# Side chains at the interface between a nanobody and a cyanobacterial response regulator

The target is a response regulatory domain-containing protein from Cyanophyceae, and the sequence may cover one domain of it.

Target sequence: MMSKKILVVDDDEAIREVIKSCLEELAAWEVLLAASGLEGLRIANSEPLDAILLDISMPEMNGIEMLRKLQENYPAREIPVFLLTGRVLSGDRQPFLQLPQVVGVIVKPFNAIKLVEQVAHCLGWKLEFL

Starting nanobody (VHH), with both chains numbered sequentially as shown: QVQLVESGGGLVQVGGSLRLSCVVSGSIPSDSYMGWYRQAPGKRREMVADIGYDGSTAYAGSVKGRFTISRDNAKKTSYLQMNNVKPEDTGVYYCRLLKESAYWGQGTQVTVSS

No binding measurement enters this document: the structures and the effects of mutations alike are computed predictions.

## CDR2 and CDR3 near Arg93 and Gln98

The first candidate carries A58T. Ala58 lies in CDR2 of the binder, where its small side chain only just meets the target's Arg93 and Gln98. The mutation adds a hydroxyl group and a little bulk. The candidate is predicted to bind worse than the starting design, so Ala58 is kept. In the model, Thr58 does gain something: a hydrogen bond to the target's Gln98, along with closer packing against it. Elsewhere, however, the binder's Asp50 loses its salt bridge with Arg93, and the binder's Leu98 no longer packs on Val105. One inference is that a new polar contact does not repay the loss of a charge pair and a hydrophobic contact.

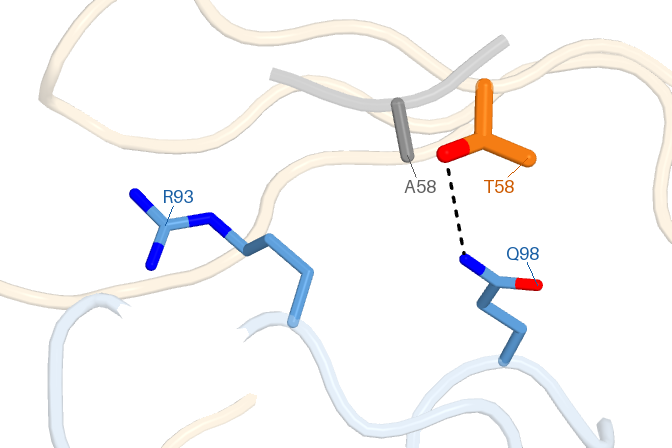
Close-up of A58T near the target's Arg93 and Gln98, with the old side chain in gray, the new one in orange and the target's residues in blue. Here and below, any dashes link polar atoms that lie close in one sampled model; some don't hold up in repeat predictions, and the text doesn't count them.

The next candidate, D54T/R96N, changes two loops of the starting design at once. Asp54, in CDR2, makes only slight contact with the target's Gly91. Arg96, in CDR3, uses its side chain to hydrogen-bond to the backbone of the target's Leu97 and Leu99. Together the two mutations are computed to be highly unfavorable, and neither is carried forward. The modelling yields no trustworthy placement for Thr54 or Asn96, so there are no new contacts to compare. Asparagine is polar but shorter than arginine and uncharged, so it may not replace what Arg96 does. Because Asp54 changes at the same time, this candidate cannot show which mutation does the harm.

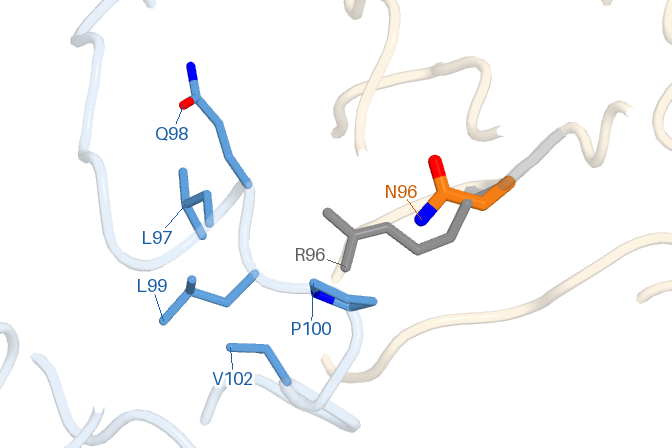
Close-up of R96N, laid onto the earlier design's pose, with the target's Leu97, Gln98, Leu99, Pro100 and Val102.

## CDR3 along Val102 to Val105

A102S tests a small side chain in CDR3. In the starting design, the backbone of Ala102 hydrogen-bonds with the backbone of the target's Val103, and its methyl group packs against the same valine. Serine is nearly the same size but brings a hydroxyl group. This is a far poorer predicted binder than the best design so far, and Ala102 stays. No reliable position for Ser102 emerges from the model. A polar group set against a valine is a plausible handicap, although so large an effect from so small a change is not fully explained by the contacts.

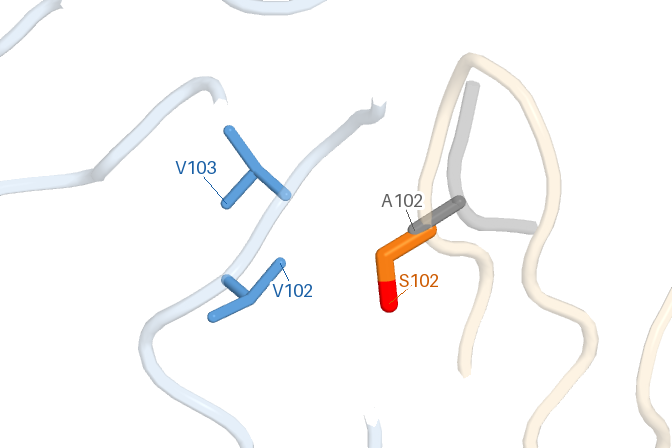
Close-up of A102S beside the target's Val102 and Val103.

One position earlier, S101A makes the opposite exchange, removing a hydroxyl group. Ser101 sits in CDR3 with light contact to the target's Val103, Gly104, His121 and Cys122, and makes no hydrogen bond to any of them. The candidate is predicted to bind better than the starting design. Ala101 therefore becomes part of the best design so far. Its own contacts are the same light ones as before. The modelled gains lie elsewhere in the binder: Arg44 adds a hydrogen bond to the backbone of the target's Tyr74, and Tyr103 forms one with His121. The likely benefit at position 101 itself is that a polar group without a partner is gone from the interface.

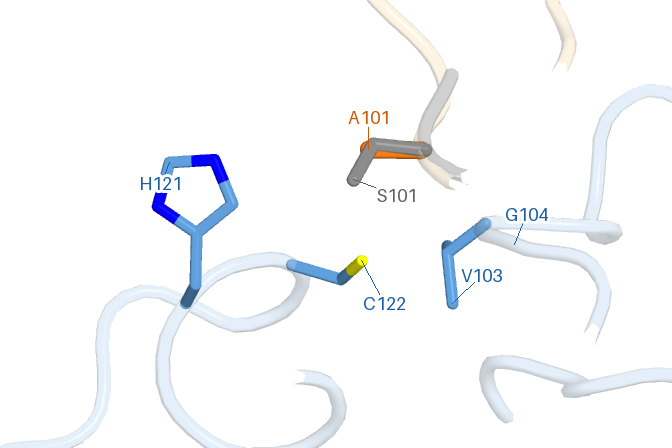
Close-up of S101A with the target's Val103, Gly104, His121 and Cys122.

The candidate A101L/A102L enlarges both of these neighboring alanines. Ala101 still touches Val103, Gly104, His121 and Cys122 only lightly, while Ala102 keeps its backbone pairing with the target's Val103 and its packing there. The double mutation is predicted to destabilize the complex severely, and both alanines are retained. Neither leucine can be placed with confidence. Leucine is hydrophobic, as alanine is, so size is the more likely problem: two larger side chains may not fit where two methyl groups did. The pair leaves open whether one of them alone would be tolerated.

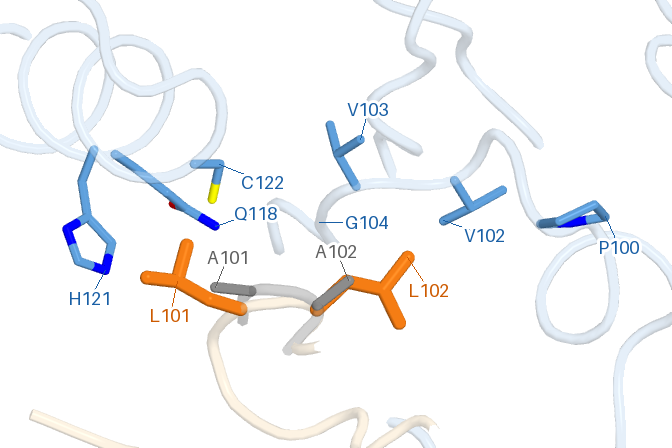
Close-up of A101L and A102L, laid onto the earlier design's pose, with the target's Pro100, Val102, Val103, Gly104, Gln118, His121 and Cys122.

L98G moves to the other end of this stretch of CDR3. Leu98 packs on the target's Leu97, Val102 and Val105, a wholly hydrophobic set of neighbors. Glycine takes away the entire side chain. Relative to the best design so far, the mutation is computed to be strongly unfavorable, and Leu98 remains. The model offers no dependable arrangement around Gly98. The simplest inference is that the binder loses the hydrophobic group that covers these three target residues.

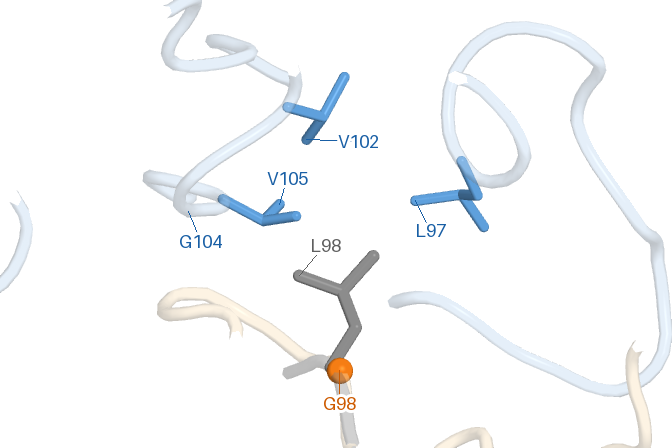
Close-up of L98G, laid onto the earlier design's pose, with the target's Leu97, Val102, Gly104 and Val105.

## CDR loops around Gly91 to Leu97

D54L returns to CDR2, this time with position 54 changed alone. Asp54 still makes no more than slight contact with the target's Gly91. Leucine replaces its negative charge with a hydrophobic side chain. The candidate is predicted to bind much worse, and Asp54 is kept. No credible pose is obtained for Leu54. The slight contact at Gly91 does not explain an effect of this size. Losing the charge may matter, but the model does not show how.

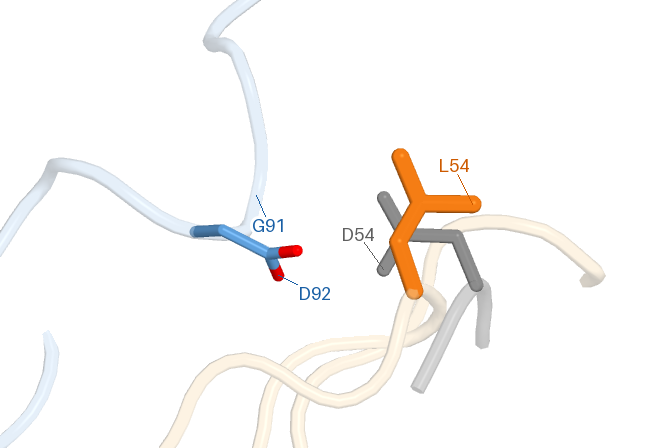
Close-up of D54L near the target's Gly91 and Asp92.

Y33T alters CDR1. In the best design so far, the side chain of Tyr33 hydrogen-bonds to the backbone of the target's Asp92 and packs on Arg93 and Leu97. Threonine keeps a hydroxyl group but is much smaller and has no aromatic ring. With this change the complex is predicted to be greatly destabilized, so Tyr33 stays. Thr33 has no position in the model that can be relied on. Threonine probably cannot supply the broad aromatic surface that tyrosine lays against Arg93 and Leu97.

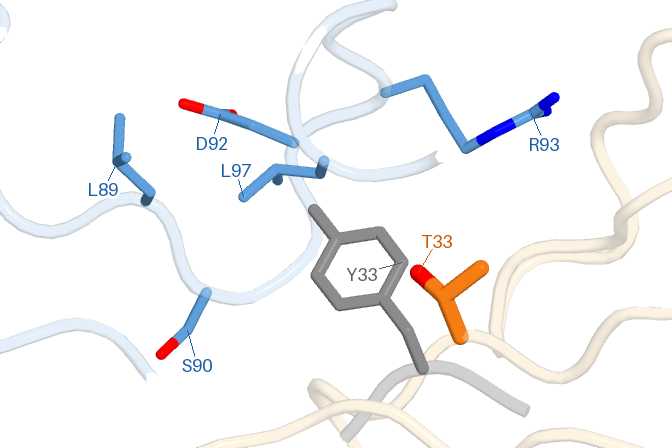
Close-up of Y33T with the target's Leu89, Ser90, Asp92, Arg93 and Leu97.

L98D puts a negative charge at the CDR3 position where leucine packs on the target's Leu97, Val102 and Val105. Aspartate is smaller than leucine as well as charged. It makes a far poorer predicted binder than the best design so far, and Leu98 is retained. Again the modelling gives no firm placement for the new residue. A charge among hydrophobic target residues, with no opposite charge among the contacts seen here, is a reasonable explanation.

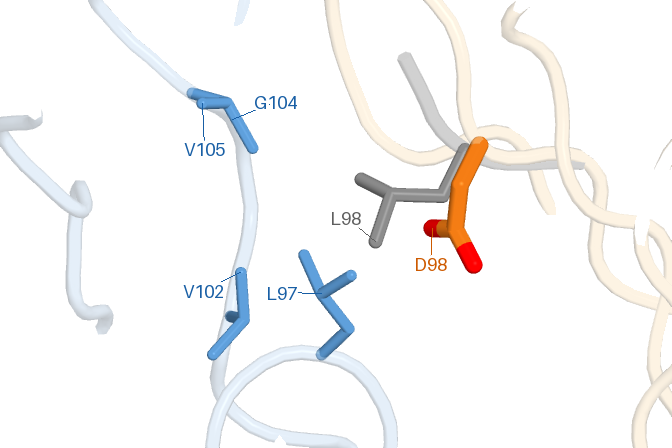
Close-up of L98D, laid onto the earlier design's pose, with the target's Leu97, Val102, Gly104 and Val105.

I51L is a subtle change in CDR2, swapping one branched hydrophobic side chain for another of the same size. Ile51 has only marginal contact with the target's Arg93. The mutation is computed to be favorable, and Leu51 joins Ala101 in the best design so far. Leu51 meets Arg93 as marginally as Ile51 did, and the binder's Tyr103 loses its hydrogen bond to the target's His121. The contacts therefore do not account for the gain. A small difference in how the loop itself packs is possible but is not shown.

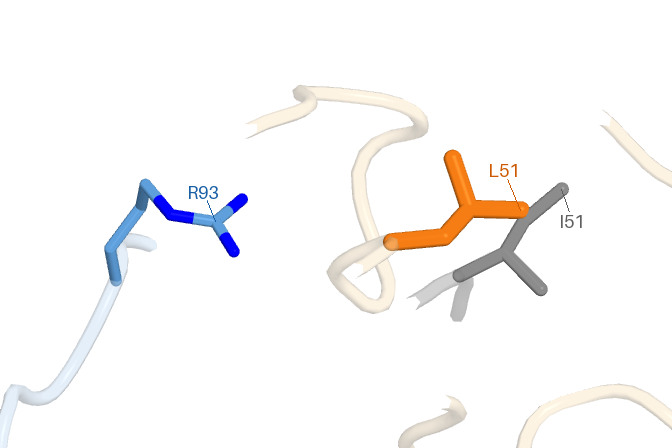
Close-up of I51L beside the target's Arg93.

Y53W/A58N changes two CDR2 positions together. Tyr53 packs on the target's Leu89, and Ala58 packs on Arg93. Tryptophan offers a larger aromatic surface, while asparagine adds a polar side chain at position 58. The pair is predicted to stabilize the complex, and both mutations are carried forward alongside S101A and I51L. Trp53 now packs on the target's Leu97 and Val105, while Asn58 makes only light contact with Gln98. The larger ring against two hydrophobic residues is a likely contributor, but the two mutations are not tested apart, so the gain belongs to the pair.

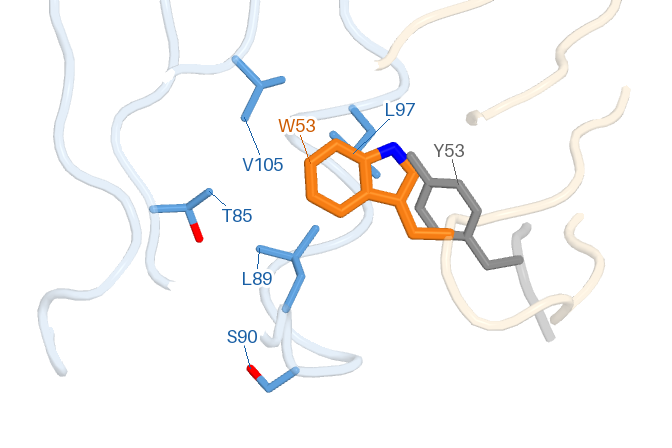
Close-up of Y53W with the target's Thr85, Leu89, Ser90, Leu97 and Val105.

## CDR3 from Arg96 to Glu100

R96I examines position 96 by itself. In the best design so far, the Arg96 side chain hydrogen-bonds to the backbone of three target residues: Leu97, Leu99 and Val102. Isoleucine is hydrophobic and shorter. The mutation is predicted to make binding far worse, and Arg96 remains. Ile96 has no convincing pose. Its hydrocarbon side chain cannot form hydrogen bonds, so the three that arginine makes would go unreplaced.

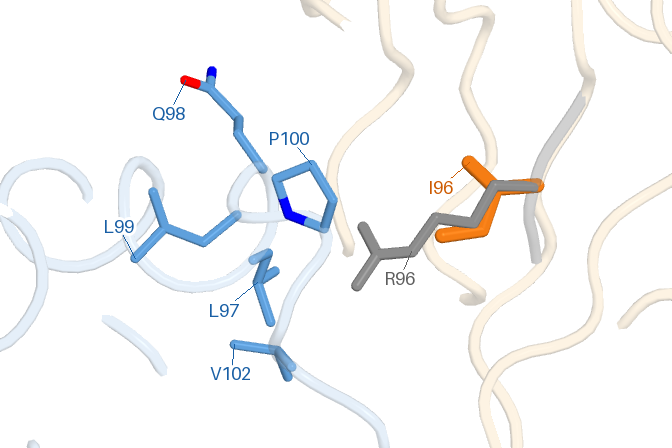
Close-up of R96I, laid onto the earlier design's pose, with the target's Leu97, Gln98, Leu99, Pro100 and Val102.

E100D shortens an acidic side chain while keeping its charge. Glu100 contacts the target through its own backbone, which hydrogen-bonds with the backbone of Val105 and also bonds to Gln118. The candidate is predicted to bind about as well as the best design so far, which stays unchanged. Asp100 keeps both backbone interactions, though the neighboring Lys99 loses its backbone hydrogen bond with Val105. Since the contacts at position 100 come from the backbone, a shorter side chain would be expected to matter little.

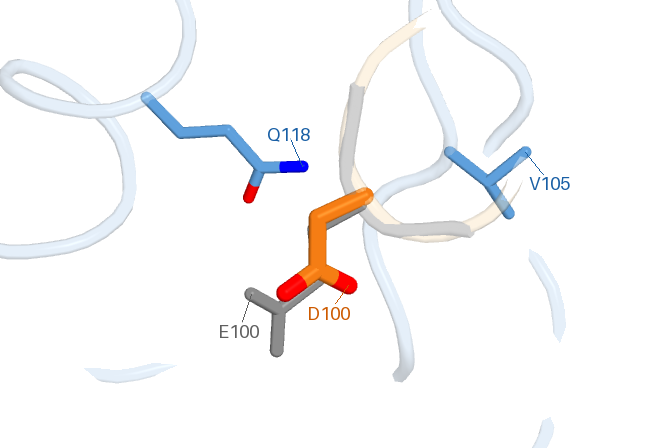
Close-up of E100D with the target's Val105 and Gln118.

K99R exchanges one positively charged residue for another. Lys99 hydrogen-bonds, backbone to backbone, with the target's Val105. The outcome is computed to be nearly neutral, and Lys99 is kept. In the model, Arg99 touches Gly104 and Val105 only lightly, without that hydrogen bond, and the binder's Arg44 no longer packs on Pro75. These losses would suggest some penalty, yet the prediction shows none that is clear. The retained positive charge may be part of the reason.

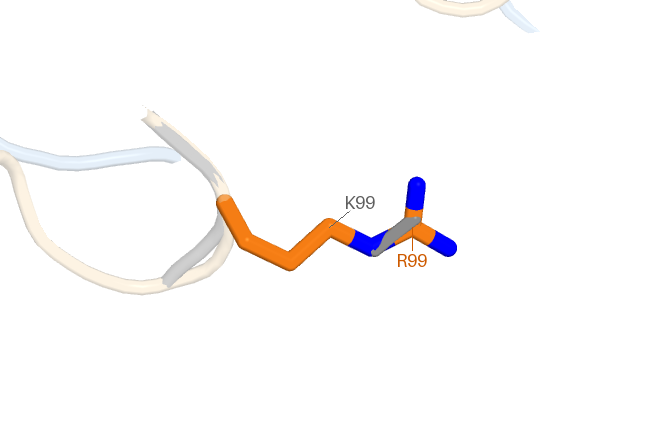
Close-up of K99R, where no target residue is close enough to be drawn.

E100Y makes a much larger change at position 100, replacing an acidic side chain with an aromatic one. The starting contacts are those just described: the backbone of Glu100 bonds with Val105 and Gln118. Tyr100 is predicted to leave binding essentially level, and Glu100 is retained. Both backbone interactions persist, and the tyrosine ring adds packing on the target's Val107. Lys99 again loses its backbone hydrogen bond with Val105. The new hydrophobic contact and the lost hydrogen bond may roughly offset each other.

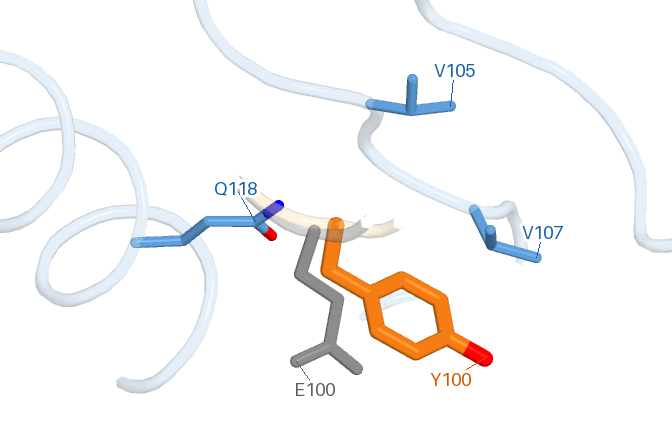
Close-up of E100Y with the target's Val105, Val107 and Gln118.

## CDR1 paired with CDR2 and CDR3

Y33G/N58M combines a CDR1 change with one in CDR2. In the best design so far, Tyr33 packs on the target's Leu97 and Gln98, and Asn58 lightly touches Gln98. Glycine removes the aromatic side chain, while methionine brings a longer, hydrophobic one. The double mutant is a much poorer predicted binder, and both original residues stay. Neither new residue settles into a pose worth interpreting. Loss of the tyrosine ring is a likely part of the problem, but the share owed to Met58 cannot be separated.

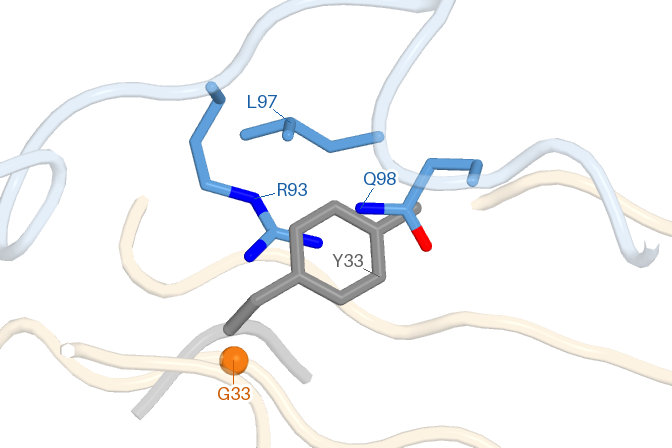
Close-up of Y33G with the target's Arg93, Leu97 and Gln98.

Y33K/L98I pairs the same CDR1 position with CDR3. Tyr33 packs on the target's Leu97 and Gln98, and Leu98 packs on Leu97, Val102, Gly104 and Val105. Lysine brings a flexible positive charge in place of an aromatic ring, whereas isoleucine keeps position 98 hydrophobic but changes its shape. Combined, the mutations are computed to be very unfavorable, and neither is adopted. The model gives no secure position for either one. Replacing an aromatic ring with a charge beside Leu97 is a plausible cause, while the effect of L98I alone remains unknown.

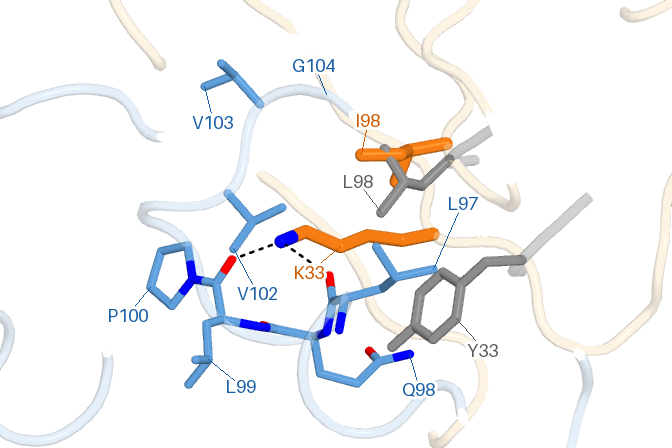
Close-up of Y33K and L98I with the target's Leu97, Gln98, Leu99, Pro100, Val102, Val103 and Gly104.

The overall best design carries I51L, Y53W, A58N and S101A, and is predicted to bind far better than the starting nanobody.

Best design sequence: QVQLVESGGGLVQVGGSLRLSCVVSGSIPSDSYMGWYRQAPGKRREMVADLGWDGSTNYAGSVKGRFTISRDNAKKTSYLQMNNVKPEDTGVYYCRLLKEAAYWGQGTQVTVSS

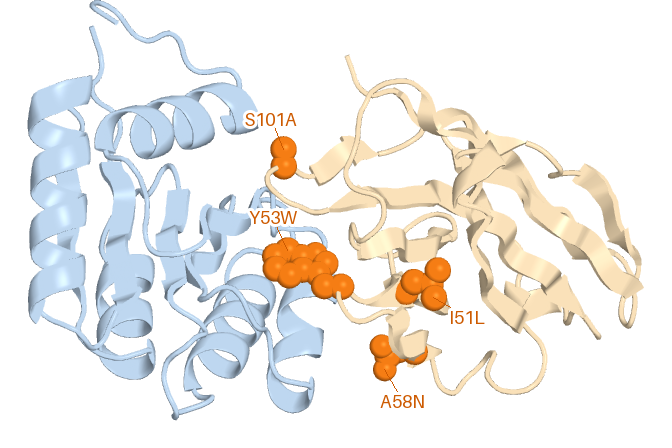
The whole complex, with the target in pale blue, the binder in pale orange and the side chains that differ from the starting design as orange spheres.

## What this target wants from a binder

The predictions favor a hydrophobic and aromatic surface against the target's Leu97, Val102 and Val105. At binder position 98, leucine fits this need; glycine and aspartate each fail alone, while isoleucine is seen only beside Y33K. At position 33, tyrosine is favored. Threonine fails alone, and glycine and lysine fail in pairs. Tryptophan at position 53 also appears suited to this surface, though its support comes from a joint change with Asn58.

Position 96 calls for a side chain that can hydrogen-bond to the exposed backbone around Leu97, Leu99 and Val102. Arginine does so, isoleucine does not, and asparagine fares badly in a pair. Positions 101 and 102 favor alanine: serine is worse than alanine at both, and the double leucine change warns against bulk without showing which site is stricter.

In CDR2, aspartate is best kept at position 54, although the contacts do not explain why. Leucine is preferred to isoleucine at position 51, also without a clear cause. At position 58, threonine is unfavorable in the starting design, while asparagine is accepted together with Trp53.

Positions 99 and 100 are more forgiving. Lysine and arginine are predicted to be nearly equivalent at the first, as are glutamate, aspartate and tyrosine at the second, where the backbone makes the main contacts. For a new binder, the predictions favor keeping the Tyr33, Arg96 and Leu98 group intact, keeping positions 101 and 102 small and nonpolar, and avoiding charge at position 98.